# Minibinder mutations at the surface of a Poaceae GDSL esterase/lipase

The target is a GDSL esterase/lipase from Poaceae.

Target sequence: MLLSVQAAIAYIPTVVRELREQLRRLRDETGMRRVVVTNLHPMGCTPTFTRLLNYTGCDPLANAGAAQHNAALRSVLSALDPNNRTFLLLDVHTPFAAFLLDDSNGDSDKKRFKSTLRPCCESFRPDGYCGEEDENGTRQYTLCDDAGRYFYWDDVHPTQAAWAAVARTFRAAVKSFLSV

Starting minibinder: MWKKIKEEYKPVKTKSGETYAAVVTLKDKKGKKKVRLYTILGIYEIDPKDVDKVEDYDLEDFKPV

Predicted structure:
């Protein structure tokens, strides 16, 4: 059963409260000294949402939900780790948005993707998945020619090429944080 | 035809509390602009001059789409 965007937004306080408790346990009960915590990329730009718009744009309500989650996460980490000793809040939202929402024509990394909204792998059924076969071994999905030219692999997952492209903005910060 | 030229996210007040809106600026081919607020309570339209005031007003005071 597919949850509506409205129902998913209503669950944000519950998700963030549970996340807060699990992060506290990592700090206090496991002894982990350095933990990287990512925020959400613009979820309305995933093929899950954009296929409903025939890949012509992102769902702004789902993106507002991601922003709400990210604001709540920032608040949790500020309270839990005010000196930024244990947790690095890694902003993946901003570099994703630069590829997915920014209409700039001058960025060579941005031009490498033939498609930012349509995924490389498309299942035949809405409830199907990439890699699914029927009882005769027949694929229940299509694949693009070159996954390296697509931002999304499937309904929800960026390609390795997409992650390589966005990781340039934060790789050094993660290395520095973990090596101290 | 209205083309999205900007999308940002702001908290907005409602009768039941606070929710986030996607604040979408749209432009037609003549250069006219309008702004839509996408929220869990629905879609609302505001004058571009009111974008900076969105956090100050009750969402229900704006025009529904």
């Amino acid at each position: 059963m597919l949850l509506s965007v409205q129902a998913a937004i209503a669950y944000i306080p519950t998700v963030v409260r549970e996340l807060r408790e699990q992060l506290r346990r990592l700090r206090d009960e496991t002894g982990m000294r350095r933990v990287v915590v990512t925020n959400l990329h613009p979820m309305g730009c995933t093929p899950t949402f954009t296929r409903l718009l025939n890949y012509t744009g992102c769902d702004p309500l789902a993106n507002a939900g991601a922003a709400q989650h990210n604001a709540a996460l920032r608040s949790v980490l500020s309270a839990l780790d005010p000196n930024n000793r244990t947790f690095l809040l890694l902003d993946v939202h901003t570099p994703f948005a630069a590829f997915l929402l920014d209409d700039s024509n001058g960025d060579s990394d941005k031009k490498r993707f033939k498609s930012t909204l349509r995924p490389c792998c498309e299942s035949f059924r809405p409830d199907g998945y990439c890699g699914e076969e029927d009882e005769n071994g027949t694929r229940q999905y299509t694949l693009c020619d070159d996954a390296g030219r697509y931002f999304y692999w499937d309904d929800v997952h960026p390609t390795q090429a997409a992650w390589a492209a966005v990781a340039r903005t934060f790789r050094a910060a993660v290395k520095s944080f973990l090596s101290v | 035809m209205w083309k999205k030229i900007k999308e940002e996210y702001k908290p907005v007040k409602t009768k039941s509390g606070e929710t986030y809106a996607a604040v979408v600026t749209l432009k037609d081919k003549k250069g006219k602009k309008k702004v839509r607020l996408y929220t869990i309570l629905g879609i609302y339209e505001i004058d571009p001059k009111d974008v900076d005031k969105v956090e100050d007003y009750d969402l229900e005071d704006f025009k529904p789409v």

All structures, and all gains, losses and neutral effects described here, are computational estimates rather than measurements.

## The surface from target Pro60 to Ala71

Step 1 puts glutamine in place of binder Tyr9 and asparagine in place of Tyr20, which is predicted to make a far poorer binder. Tyr9 lies against target Asn63, Ala64 and Ala67, and Tyr20 against Ala67 and Gln68. The variant cannot be placed reliably, perhaps because these smaller polar groups cover the alanine-rich helix poorly.

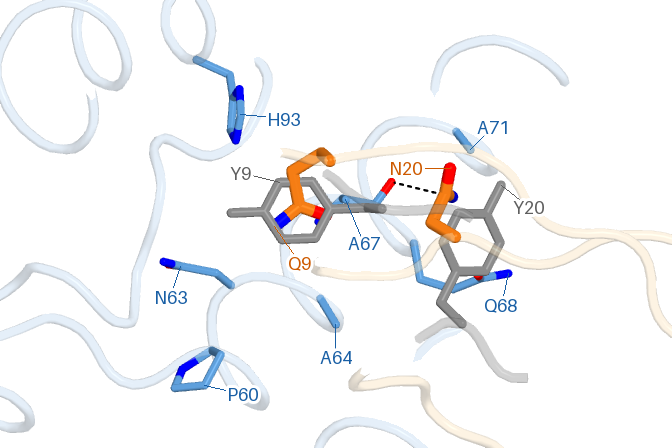
Gln9 and Asn20 near target Asn63, Ala64, Ala67 and Gln68, with old side chains gray, new ones orange and target residues blue. Throughout, dashed lines are the polar contacts of just the one model drawn; only those that persist from model to model count as bonds in the text.

In step 2, phenylalanine in place of Tyr20 and histidine in place of Tyr38 strengthen the predicted association. Phe20 keeps target Ala67 and Gln68 and adds Ala71, whose methyl group may suit a ring without a hydroxyl. His38 rests on target Pro60, as tyrosine does. Their contributions cannot be separated, and both enter the parent, the best design so far.

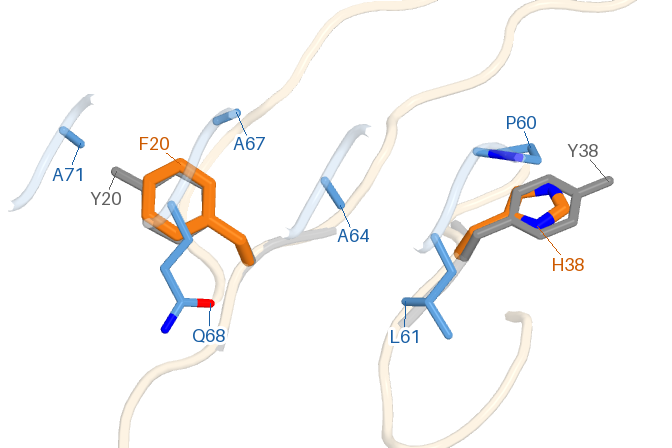
Phe20 and His38 with target Pro60, Ala67, Gln68 and Ala71.

The step 3 variant, with aspartate in place of Ser16 and glutamate in place of Phe20, is expected to bind far worse than the parent. No dependable pose emerges. Binder Ser16 has no lasting target contact, so the likelier cause is the charge brought beside target Ala67 and Ala71.

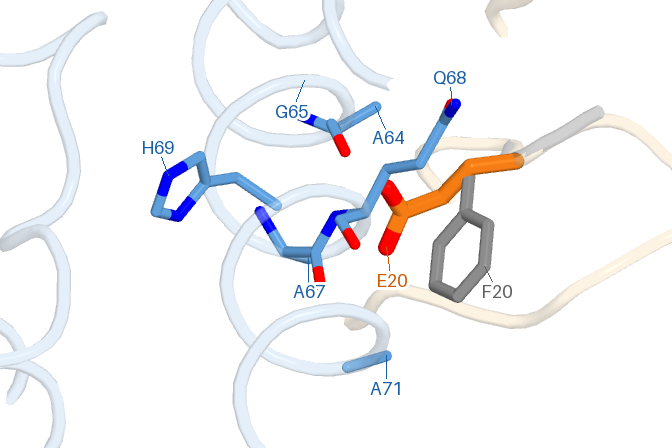
Glu20, overlaid on the parent's pose, with target Ala67, Gln68 and Ala71.

Given phenylalanine in place of Ala22 and tryptophan in place of Thr39 in step 4, the binder is predicted to bind far worse. Ala22 sits against target Pro60, while Thr39 only grazes target Leu61. Either large ring might crowd this region, but the variant's placement is too uncertain to tell.

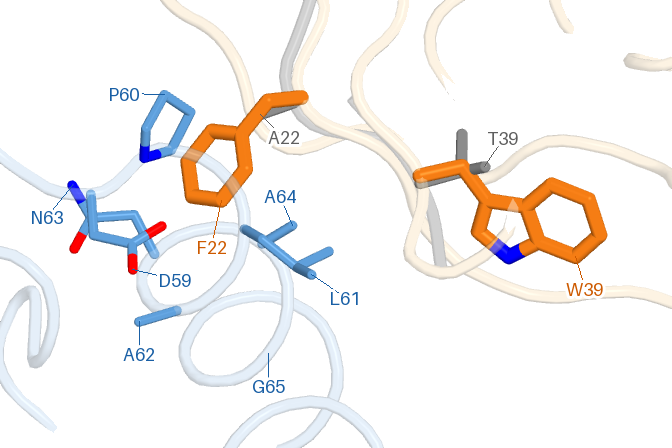
Phe22 and Trp39, overlaid on the parent's pose, with target Pro60 and Leu61.

In step 5, leucine in place of Phe20 appears highly detrimental to predicted binding. This mutation alone leaves no convincing pose, so hydrophobicity is not enough. In the parent's arrangement, a flat ring may fit over target Ala67, Gln68 and Ala71 better than a branched chain.

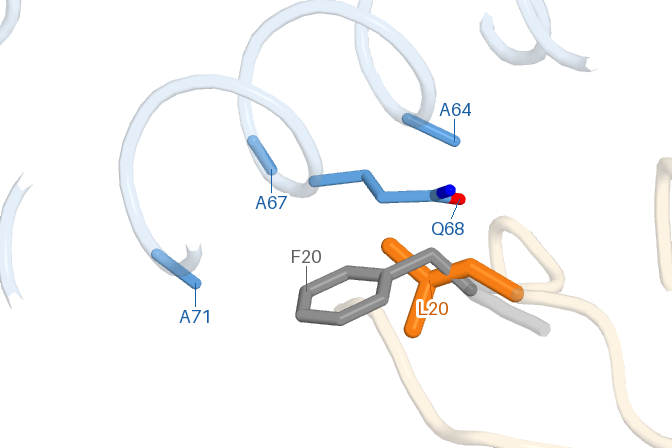
Leu20 with target Ala64, Ala67, Gln68 and Ala71.

Step 6, with phenylalanine in place of Tyr9 and glutamate in place of Phe20, gives a far poorer binder in the prediction. Phe9 keeps a ring for the patch around target Ala67, yet the complex is poorly defined. Glu20, shared with step 3, is the more plausible cause, although it is never tested alone.

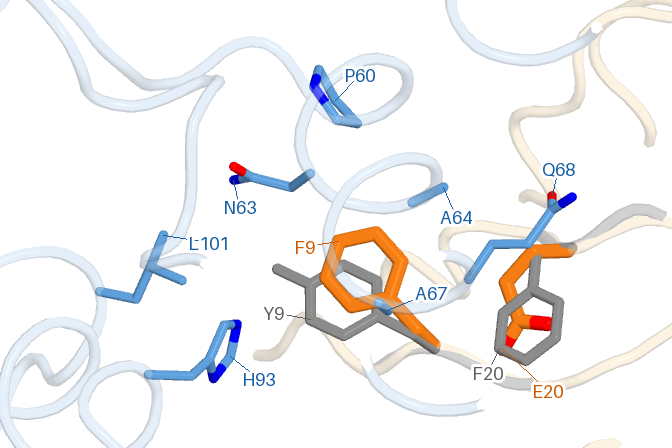
Phe9 and Glu20, overlaid on the parent's pose, with target Asn63, Ala64, Ala67 and Gln68.

## The binder's first strand and target Asn63 and Leu101

In step 7, glutamine in place of Lys4 strengthens the modelled association. Lysine brushes target Cys58, whereas glutamine brushes target Leu101, and binder Glu7 gains contact with that leucine. Removing the charge may let the strand settle nearer this nonpolar side chain, though such light contacts explain little. Gln4 is carried forward.

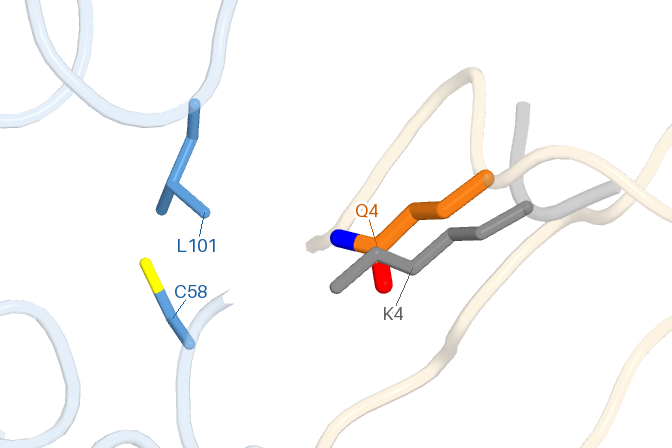
Gln4 with target Cys58 and Leu101.

The step 8 variant, with serine in place of Glu7, phenylalanine in place of Tyr9 and tyrosine in place of Phe20, is expected to bind far worse. In the parent, Glu7 touches target Pro60 and Leu101 and hydrogen-bonds to Asn63; serine retains only Leu101. Phe9 trades target Ala64 for Leu101, Tyr20 keeps phenylalanine's partners, and binder Gln4 gains a hydrogen bond to the target's Cys58 backbone. The shortened reach at position 7 may contribute, but no mutation is isolated.

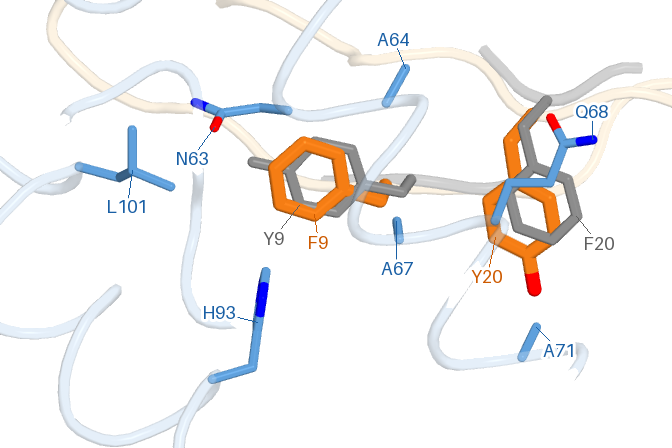
Phe9 and Tyr20 with target Asn63, Ala67, Gln68, Ala71, His93 and Leu101.

If the binder receives isoleucine in place of Glu7 and glutamate in place of Lys29, as in step 9, it is predicted to bind far worse. No credible pose remains. Lys29 lies in a loop without persistent target contact, which points toward position 7, where isoleucine cannot hydrogen-bond to target Asn63.

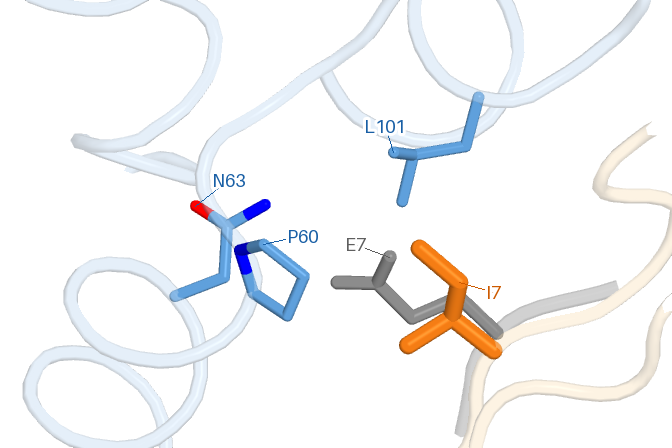
Ile7 with target Pro60, Asn63 and Leu101.

In step 10, phenylalanine in place of Glu7 and threonine in place of His38 appear strongly detrimental to computed binding. The variant has no reliable placement. It removes both the carboxylate facing target Asn63 and a ring resting on target Pro60, and either loss could matter.

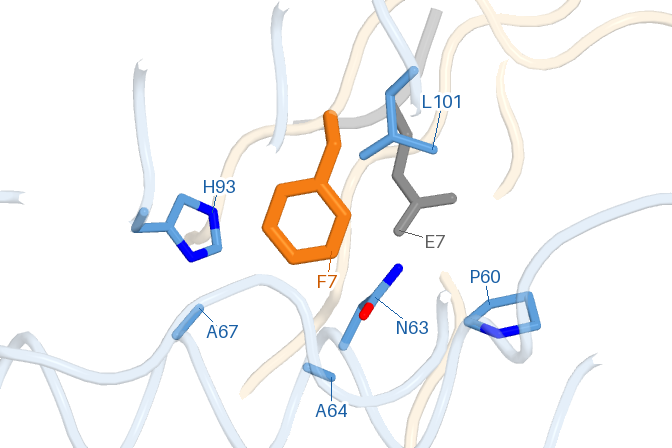
Phe7 with target Pro60, Asn63 and Leu101.

Step 11 combines threonine in place of Lys3, lysine in place of Glu7 and phenylalanine in place of His38, making a far poorer predicted binder. The mutations remove Lys3's salt bridge to target Asp103, reverse the charge beside target Asn63 and alter the ring on target Pro60. Without a trustworthy pose, their effects remain entangled.

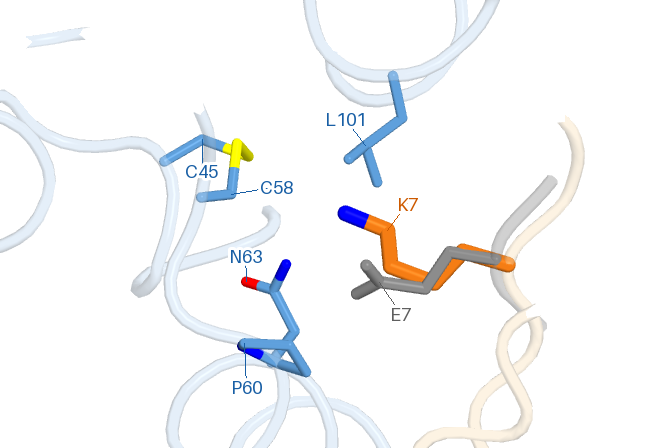
Lys7, overlaid on the parent's pose, with target Pro60, Asn63 and Leu101.

In step 12, isoleucine in place of Glu7, now alone, greatly weakens the predicted association. The pose is again unresolved, so this mutation suffices to account for step 9. Despite nearby target Pro60 and Leu101, the site seems to prefer a carboxylate, which can accept a hydrogen bond from the Asn63 amide.

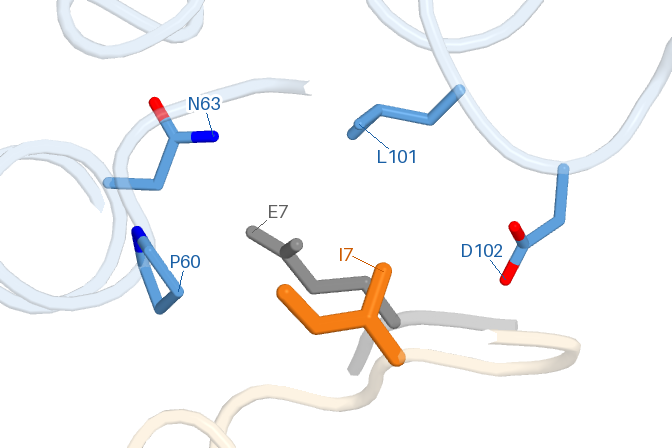
Ile7 with target Pro60, Asn63, Leu101 and Asp102.

## The surface around target Asn70, His93 and Asp103

The step 13 variant, with glutamine in place of Tyr9, alanine in place of Phe20 and leucine in place of Tyr57, is expected to bind better than the parent. Gln9 gives up tyrosine's contacts with target Asn63 and Ala64, keeps Ala67 and His93, and forms hydrogen bonds to Asn70 and His93. Ala20 retains only target Ala67, and position 57 has no sustained contact before or after.

The binder also shifts. Its Gln4 settles against target Leu101 and its Ile5 against Asp103, while its Lys3 approaches the similarly charged target Lys111. Binder Glu7 leaves Leu101, and binder Ala22 and Val24 leave Pro60. Gln9 also appears in step 1, with Asn20 and a different parent, so its value probably depends on context: a small residue at 20 may permit the pose in which glutamine finds polar partners. No single mutation can be credited, and all three are carried forward.

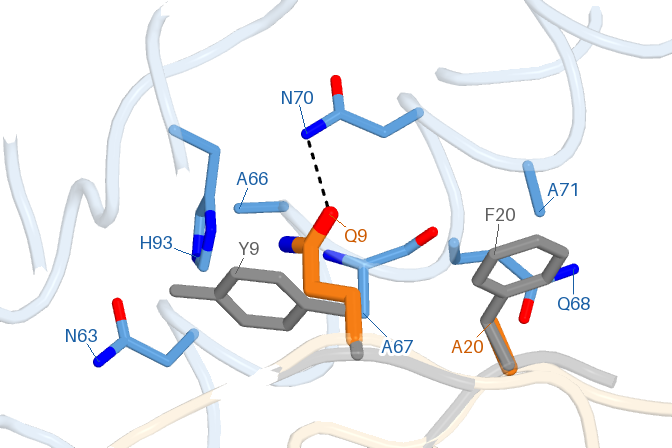
Gln9 and Ala20 with target Ala67, Asn70 and His93, with the old binder overlaid on the new pose.

Given valine in place of Ile5, aspartate in place of Glu7 and asparagine in place of Thr19 in step 14, the binder is predicted to bind about the same. Val5 still meets target Asp103, and Asn19 preserves threonine's hydrogen bond to target Gln68. Asp7 keeps the negative charge but only skims target Asn63, so that hydrogen bond seems dispensable in this setting. Binder Gln4 loses its packing with Leu101, perhaps offset by Gln9 lying against Asn70 and the Ala20 backbone bonding to Gln68. The parent is retained.

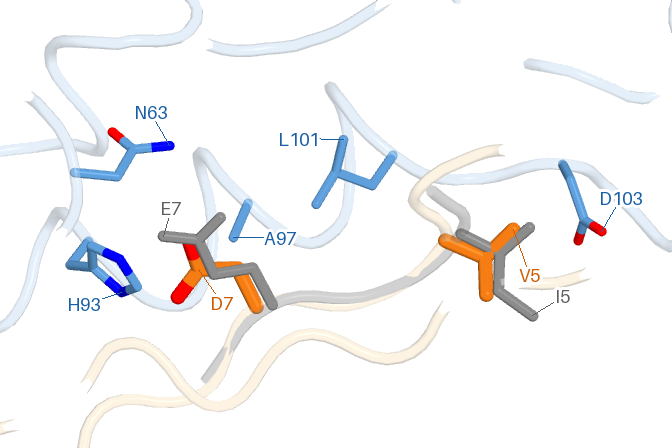
Asp7 and Val5 with target Asn63, His93, Ala97, Leu101 and Asp103.

In step 15, methionine in place of Lys6 appears detrimental to predicted binding. Both side chains make only glancing contact with target Leu101, and binder Gln9 gains packing against target Asn70. These contacts do not explain the decline, and Lys6 stays.

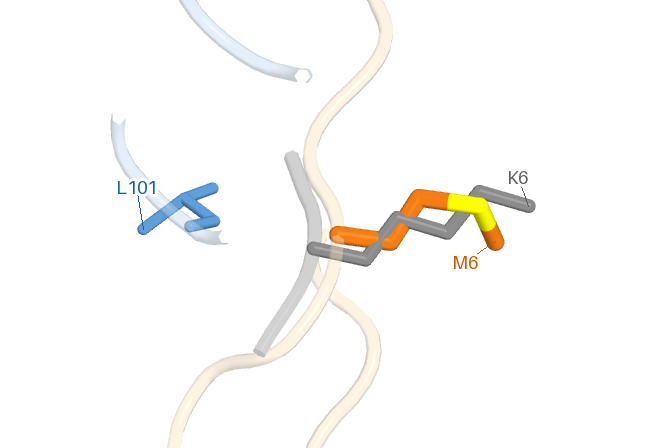
Met6 with target Leu101.

## The complete interface

The best design comes from step 13 and is predicted to bind far better than the start, with a confidently modelled interface. It carries Gln4, Gln9, Ala20, His38 and Leu57.

Final minibinder: MWKQIKEEQKPVKTKSGETAAAVVTLKDKKGKKKVRLHTILGIYEIDPKDVDKVEDLDLEDFKPV

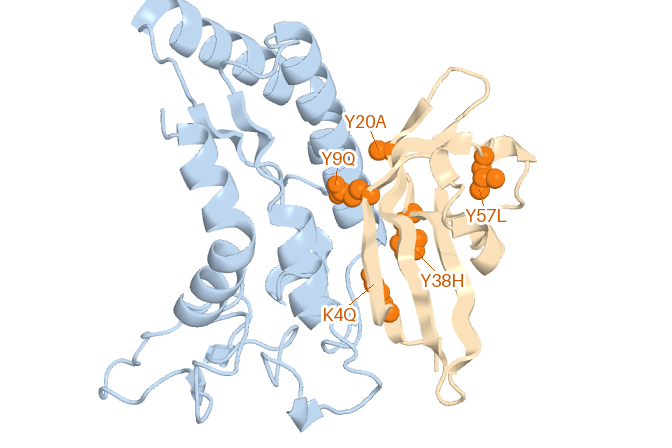
The final complex, with the target pale blue, the binder pale orange and side chains that differ from the start as orange spheres.

The predictions favor a binder sheet that covers the target's Pro60–Ala71 surface and extends to His93, Leu101 and Asp103. At binder positions 9 and 20, they favor glutamine bonding to target Asn70 and His93, paired with alanine against Ala67; the earlier pose instead uses aromatic rings at both. Position 7 favors an acidic side chain near target Asn63, position 4 glutamine beside Leu101, and position 38 a ring such as histidine on Pro60. Position 19 accepts threonine or asparagine as a partner for target Gln68, and position 5 isoleucine or valine beside Asp103.

The final model also has support from positions never varied: binder Lys27 forms a salt bridge with target Asp103, Ile40 lies against Ile9, Ala64 and Gln68, and Ile43 meets Pro60.

Taken singly, isoleucine at binder position 7, leucine at 20 and methionine at 6 are disfavored in the parents tested. With less certainty, because they occur only in combinations, the predictions also argue against other nonacidic residues at 7, glutamate or asparagine at 20, and bulky rings at 22 and 39 together.